Nanobody design against a Flavobacteriaceae SPOR domain-containing protein

The target is a SPOR domain-containing protein from unclassified Flavobacteriaceae.

Target sequence: MMYFKSFCLGILLMFANALHAQDSALIVKTPQNLDDVLERKLSLDKKRLAKNQYTIQIFSGNYEAAKVYLDSFSRAFPSRYAKLSFETPNYKIRVGKFATRLEGIQTLDTLRVKFLEAFLLKP

Starting nanobody, numbered sequentially along the chain: QVQLVESGGGLVQAGGSLRLSCAASGRTSRLGGMGWFRRAPGKEREFVATILFIFDPTFYTDSVKGRFTISRDHAKNTVSLQMNSLRPEDTAVYYCAATPSMGVLRRADEYDYWGQGTRVTVSA

Modelled complex:
């Protein structure tokens, strides 16, 4: 009875070692291919997510002002997403990512206290 | 419309200080920034300083950095220019200017509203 339980425990440890070796072999065998596939999938998911999300534009104008507003906004709202984009001939500051227009409206109303001409868009 | 009224000009010796104030009234809710320009005799208006109304960032011409400070009193709708370590070359008529633009504007022709000016004379 003791020897049977000890034998099963020994087999489990051998399988655990094989799983660990499999993980090591997978890392060595597939680090380039798996990492490349994961990076491509993550990139495609990011593009798909950005395509289908609403954001708020708070500024459009010259680079000097846009750079200052990006820095100032990030200091004032460190947890909110903010991005500088160039769309000829202007630099744009867009903040927040929202799955729906309704989710964005609450933030838009808050931001319009300072950014009177802020508006919601789906880029 | 917006009306701008400057105050605080005068005569001061070199090394001294003055504080200029600009009170804005009228339809001020759409202003994006206010600033100070100066005109020495026979010269064009020169940019001195500006403050933007979103987050109150400040910008200065190089010759006044570290000596002049622009600030804003949100409750009084006023913008002030604290001028320290004054030099004879700071002698000019100082003008308050305002714009609905949210950009950093350094040319006089980019500003929509102007005060009548206040004279600052710095004697040697």
């Amino acid at each position: 009875m003791m020897y049977f339980k000890s034998f099963c425990l020994g087999i489990l440890l051998m399988f655990a070692n094989a799983l660990h070796a499999q993980d090591s072999a997978l890392i060595v065998k597939t680090p380039q291919n798996l990492d490349d596939v994961l990076e491509r999938k993550l990139s495609l998911d990011k593009k798909r997510l950005a395509k289908n999300q609403y954001t708020i534009q708070i500024f459009s104008g010259n680079y000097e002002a846009a750079k200052v507003y990006l820095d100032s906004f990030s200091r004032a709202f460190p947890s909110r997403y903010a991005k500088l984009s160039f769309e000829t001939p202007n630099y744009k500051i867009r903040v927040g990512k929202f799955a729906t227009r309704l989710e964005g409206i609450q933030t838009l109303d808050t931001l319009r206290v300072k950014f009177l001409e802020a508006f919601l868009l789906k880029p | 419309q917006v009306q701008l009224v400057e105050s605080g000009g005068g005569l001061v010796q070199a090394g001294g200080s003055l504080r200029l104030s600009c009170a804005a009234s009228g339809r001020t809710s759409r202003l994006g920034g206010m600033g100070w320009f100066r005109r020495a005799p026979g010269k064009e208006r020169e940019f001195v300083a500006t403050i933007l109304f979103i987050f109150d960032p400040t910008f200065y011409t190089d010759s006044v950095k570290g000596r002049f400070t622009i600030s804003r009193d949100h409750a009084k709708n006023t913008v002030s220019l604290q001028m320290n370590s004054l030099r004879p070359e700071d002698t000019a008529v100082y003008y308050c200017a305002a714009t609905p633009s949210m950009g950093v504007l350094r040319r006089a022709d980019e500003y929509d509203y102007w005060g009548q000016g206040t004279r600052v004379t710095v004697s040697a």

Every structure and effect described here comes from computational prediction, not from measurement.

1. The binder is altered by I54N in CDR2, and its predicted grip on the target loosens sharply. In the starting design, I54 rests against target Y69, K114 and F115, whereas the variant cannot be placed reliably. Asparagine is similar in size but polar, so the likely cost is putting an amide against two aromatic rings that suit a hydrocarbon partner. The starting sequence remains the working design.

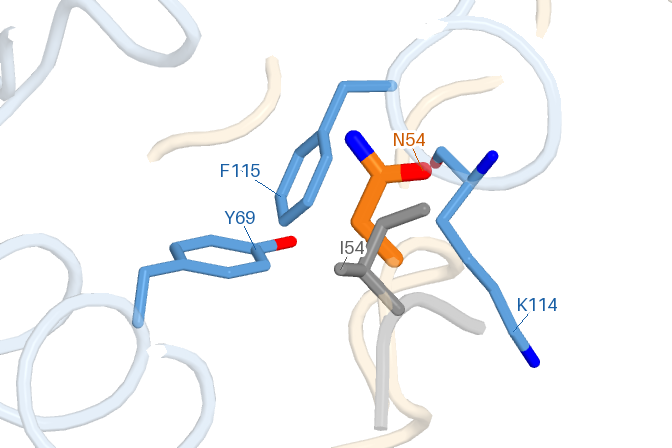
I54N beside target Y69, K114 and F115, with the old side chain in gray, the new one in orange and target residues in blue. In every panel, a dashed line is a polar contact in that particular model; the text counts only contacts that most of the models share.

2. The variant with I54K and, in CDR3, M102W is predicted to perform far worse than the working design. Before replacement, M102 lies against target F59 and Y69, and its backbone hydrogen bonds to Y69. Afterwards there is no dependable binding geometry. A charge at position 54 may be unwelcome, as the amide seems to be, but the bulky tryptophan could also contribute. Neither is kept.

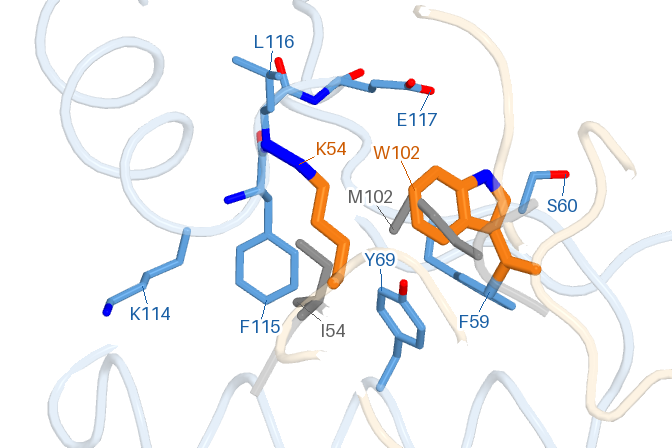
I54K and M102W with nearby target residues, including F59, Y69, K114 and F115.

3. The predicted effect of binder replacements F59I and V104N is weaker binding. In the working design, binder F59 in CDR2 meets target V68, and V104 in CDR3 meets E64 and A65 on the same helix. The variant's placement is uncertain. Both replacements plausibly reduce the nonpolar surface offered to that helix, though their effects cannot be separated, and both are dropped.

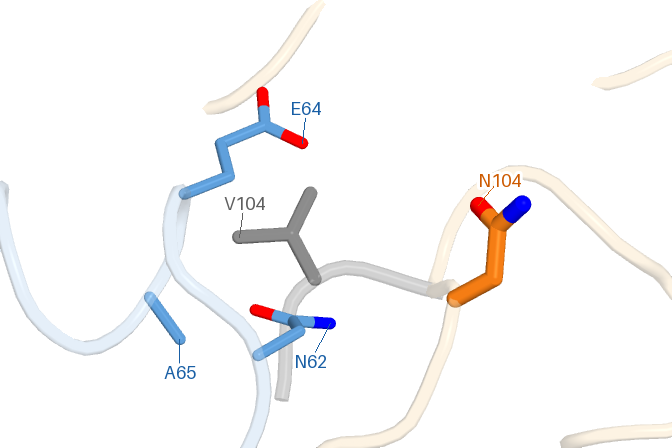
V104N, laid onto the earlier design's pose, near target N62, E64 and A65.

4. For I54V, the prediction is enhanced binding. Valine touches the same target residues as isoleucine: Y69, K114 and F115. The contacts therefore do not explain the gain, although a branched, nonpolar side chain that is one carbon smaller may fit more comfortably. I54V enters the working design.

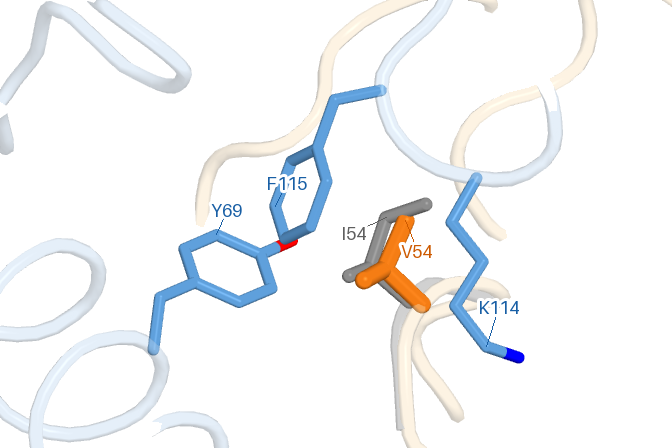
I54V with target Y69, K114 and F115.

5. The binder takes V54Y and M102L, and its modelled hold becomes much looser. V54 and M102 both touch target Y69 and F115 in the working design, but the variant settles into no trustworthy pose. Tyrosine may overfill this shared space, and branched leucine may be unable to follow the path of flexible methionine. The working design keeps V54 and M102.

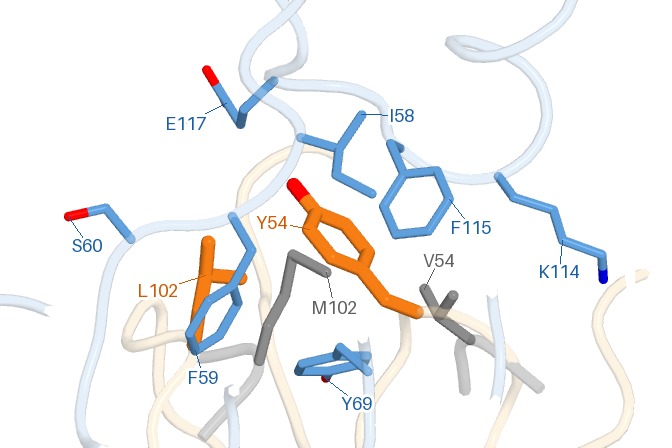
V54Y and M102L among target residues including F59, Y69, K114 and F115.

6. Against the target, the variant with G103N and L105A in CDR3 is predicted to perform far better than the working design. G103 only grazes target A65, whereas N103 lies against G61 and N62 and hydrogen bonds to the N62 backbone. Position 105 has no persistent contact as either leucine or alanine. An amide pairing with the backbone of a target loop is a plausible source of the gain, but neither replacement is tested alone, and A105 could influence the shape of CDR3. Both are carried forward.

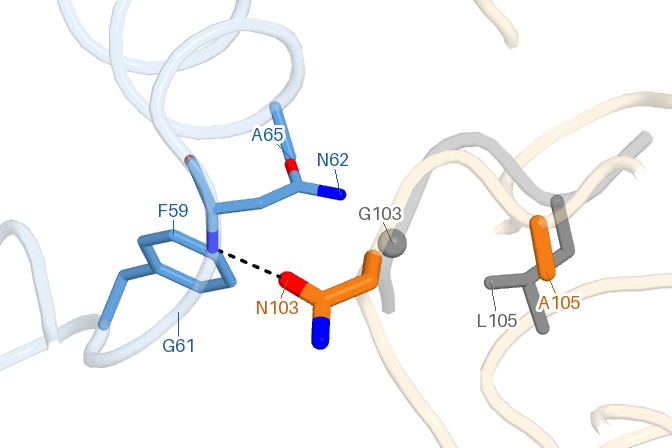
G103N and L105A with target F59, G61, N62 and A65.

7. The expected effect of L52R in CDR2 is much weaker binding. Arginine still reaches target Y69, as leucine does, while binder R30 in CDR1 loses its contact with target L116. A long, charged side chain probably suits this spot less well than compact leucine and may shift the binder. L52 stays.

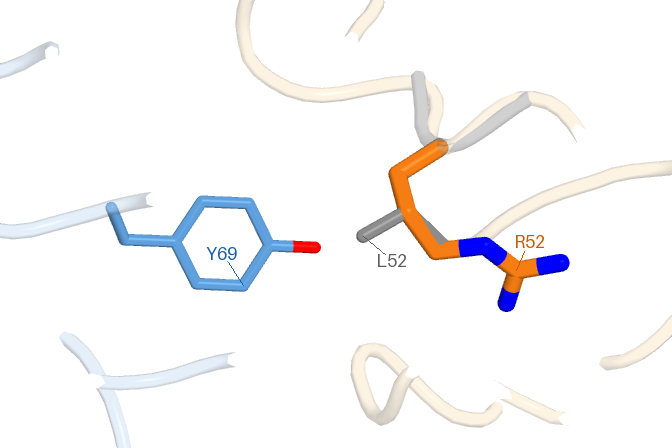
L52R beside target Y69.

8. With V54Y and N103T, the prediction is greatly reduced binding. The working design has V54 against target Y69, K114 and F115, and N103 bonded to the target N62 backbone. The variant gives no reliable pose for comparison. Tyrosine again may crowd its site, and threonine may be too short to make the hydrogen bond. Neither is adopted.

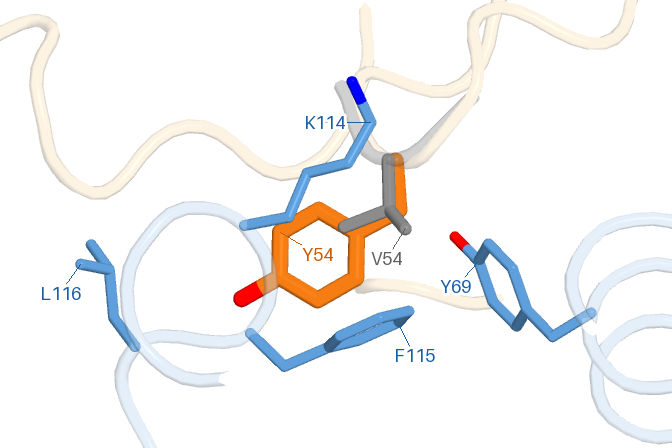
V54Y with target Y69, K114, F115 and L116.

9. The binder is altered by G33S in CDR1 and D109G in CDR3, leaving its predicted grip about as it was. Neither position makes lasting contact with the target before or after replacement, which fits the outcome. The working design is unchanged.

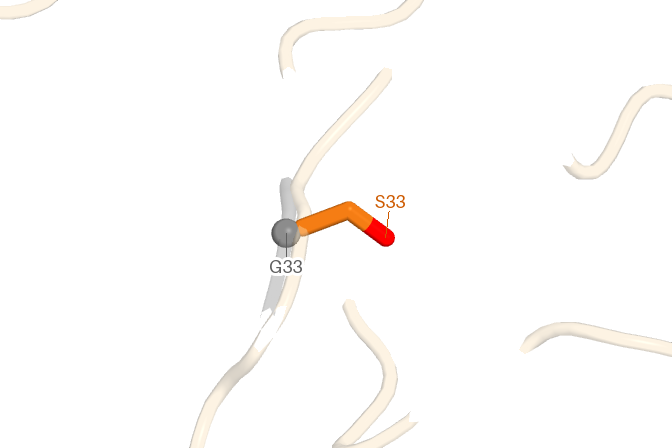
G33S, with no target residue close enough to be drawn.

10. The L52I and V104I variant performs far worse than the working design in the prediction. I52 still meets target Y69, and I104 still meets E64 and A65, but the backbone hydrogen bond from position 104 to target N62 disappears. Binder R30, V54 and M102 also lose touch with target L116, K114 and F115, respectively. These scattered losses suggest that small changes in branching or size can alter how the whole binder sits. Both replacements are set aside.

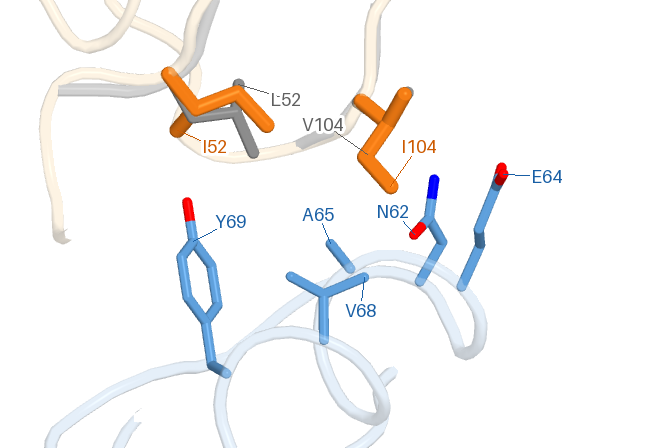
L52I and V104I with target N62, E64, A65, V68 and Y69.

11. The predicted effect of D109G alone is that binding gets neither stronger nor weaker. Position 109 again has no stable partner on the target. Binder R30 loses its contact with target L116 at no evident cost, which suggests that this contact matters little and is unlikely to explain variants 7 and 10. D109 is retained.

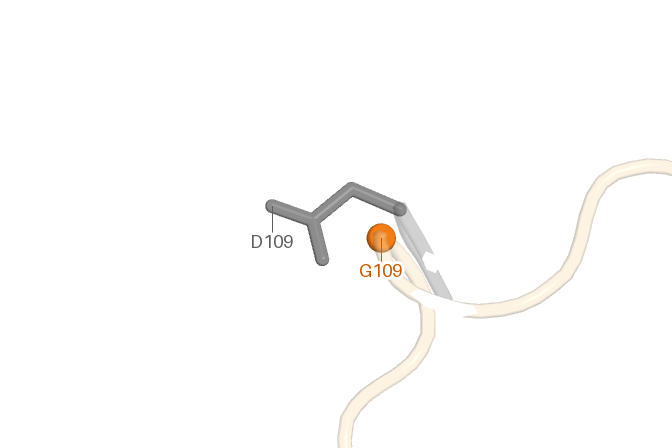
D109G, with no target residue within drawing range.

12. For S29L in CDR1, the prediction is essentially no change in binding. Serine only brushes target L116, and leucine makes no consistent contact, so the added nonpolar surface apparently goes unused. The working design keeps S29.

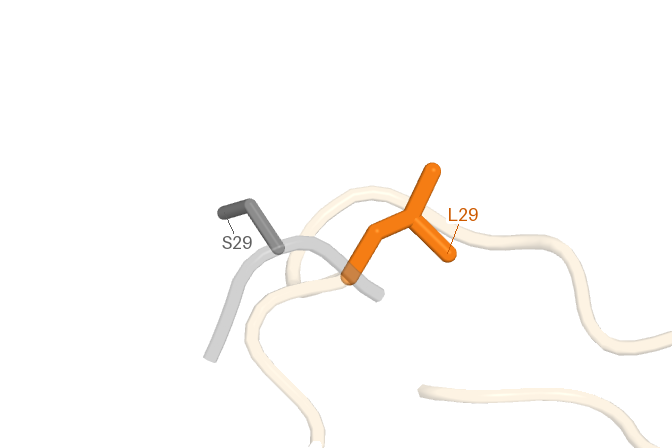
S29L, with the old binder laid onto the new pose and no target residue near enough to show.

13. The binder takes S29T, and its computed hold stays about the same. Threonine skims target L116 much as serine does. The contact between binder R30 and L116 again vanishes without a clear penalty, supporting a peripheral role for this part of CDR1. The replacement is not carried forward.

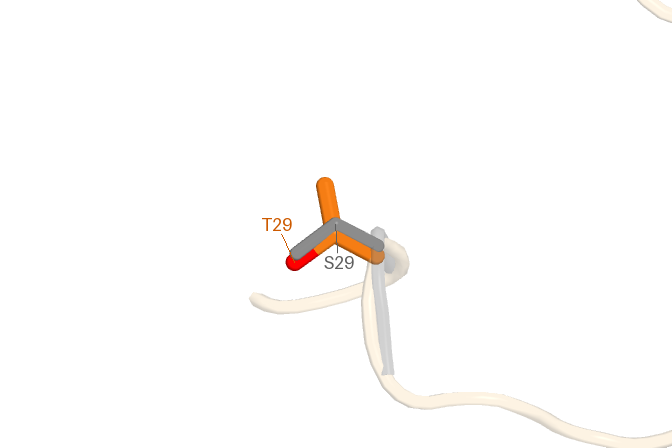
S29T, with no target residue close enough to appear.

14. Against the target, the R106F variant is predicted to perform far worse than the working design. R106 in CDR3 forms a salt bridge with target E64, while phenylalanine finds no lasting contact. Because this replacement stands alone, it points fairly directly to the value of the charge pair, which a neutral ring cannot supply. R106 stays.

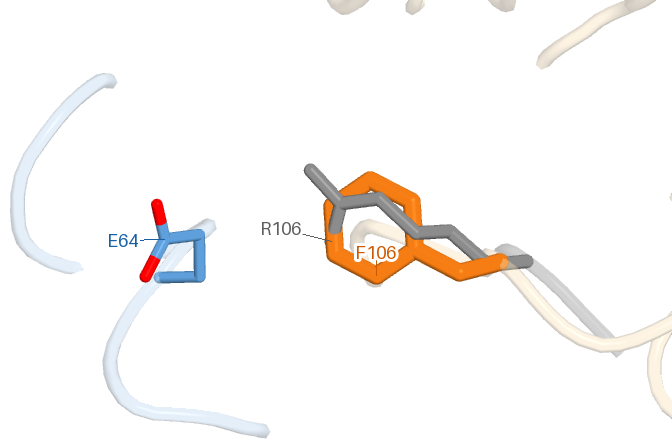
R106F near target E64.

15. The expected effect of P57A in CDR2 together with V104I is much weaker binding. Proline sits against target V68, which alanine scarcely reaches. I104 keeps its contacts with target E64 and A65 but lacks the backbone hydrogen bond to N62. Binder M102 also loses its packing against target Y69 and F115, and R30 parts from target L116. The N62 bond disappears in both V104I variants, suggesting that the larger residue displaces CDR3, though losing proline's rigidity may matter too. Neither replacement is kept.

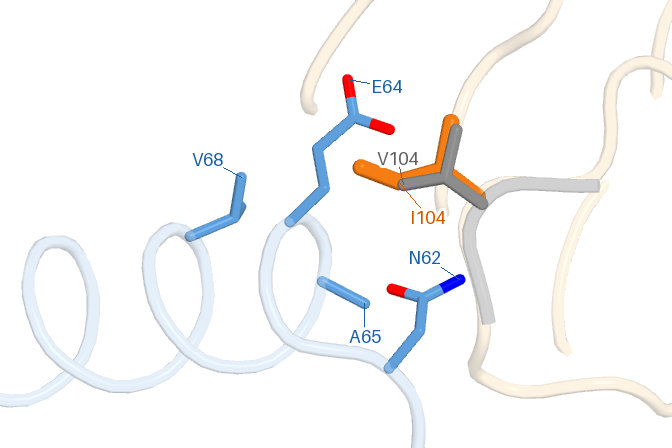
V104I with target N62, E64, A65 and V68.

16. With N103K and V104Y, the prediction is a steep reduction in binding. In the working design both positions hydrogen bond to target N62, and V104 lies close against E64 and A65. The variant cannot be positioned with confidence. A long lysine and a large ring plausibly disrupt this close approach, and both are discarded.

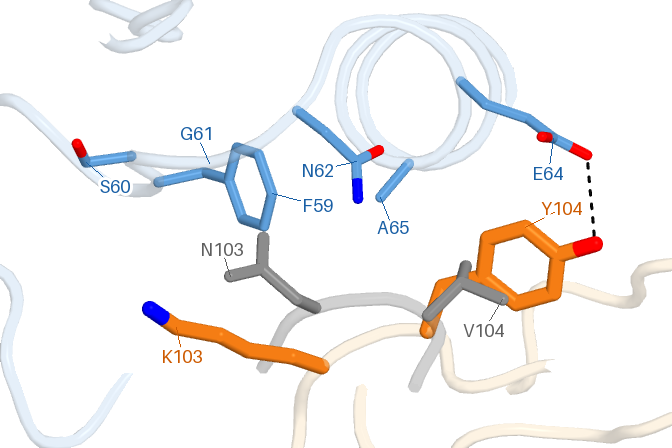
N103K and V104Y with target residues including G61, N62, E64 and A65.

17. The binder is altered by S29D and M102W, and its predicted grip loosens. D29 grazes target L116 as serine does. W102 preserves methionine's contacts with target F59, Y69 and F115, along with the backbone hydrogen bond to Y69. Only the apparently dispensable contact of binder R30 with L116 is lost, so the contacts do not explain the decline. Either the new charge or the added bulk could be responsible, and neither replacement is adopted.

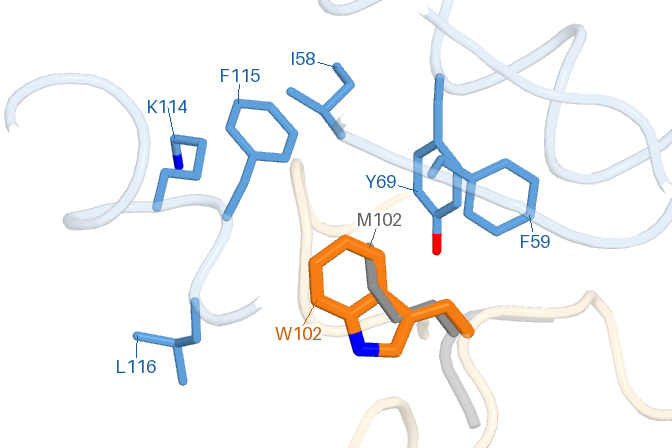
M102W among target residues including F59, Y69 and F115.

The best design overall carries I54V, G103N and L105A. It is predicted to bind far better than the starting nanobody, with moderate confidence in the modelled interface.

Final sequence: QVQLVESGGGLVQAGGSLRLSCAASGRTSRLGGMGWFRRAPGKEREFVATILFVFDPTFYTDSVKGRFTISRDHAKNTVSLQMNSLRPEDTAVYYCAATPSMNVARRADEYDYWGQGTRVTVSA

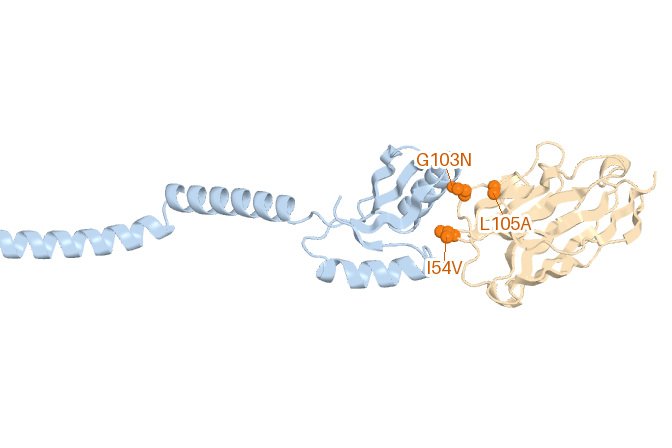
The whole final complex, with the target in pale blue, the binder in pale orange and the side chains changed by I54V, G103N and L105A as orange spheres.

The predictions favor a binder that covers the target's aromatic surface around Y69 and F115 with closely fitted nonpolar side chains: leucine at 52, valine at 54 and methionine at 102. Binder F55 extends this patch to target S72, F73 and K114, although it is never replaced and its importance is untested. Binder P57 and F59 cover target V68.

Around target N62 and E64, the predictions favor specific polar partners. These are asparagine at 103 to reach the N62 backbone, a compact valine at 104 whose own backbone can bond to N62, and arginine at 106 to pair with E64. The preferences at 52, 54 and 106 rest on single replacements, while those at 57, 59 and 102 to 105 are inferred from paired ones.

The modelled results argue against arginine at 52, polar or bulky residues at 54, enlarging 104 and removing the positive charge at 106. Even conservative replacements at the center of the interface can be costly, while those tried at binder positions 29, 33 and 109 offer no predicted gain.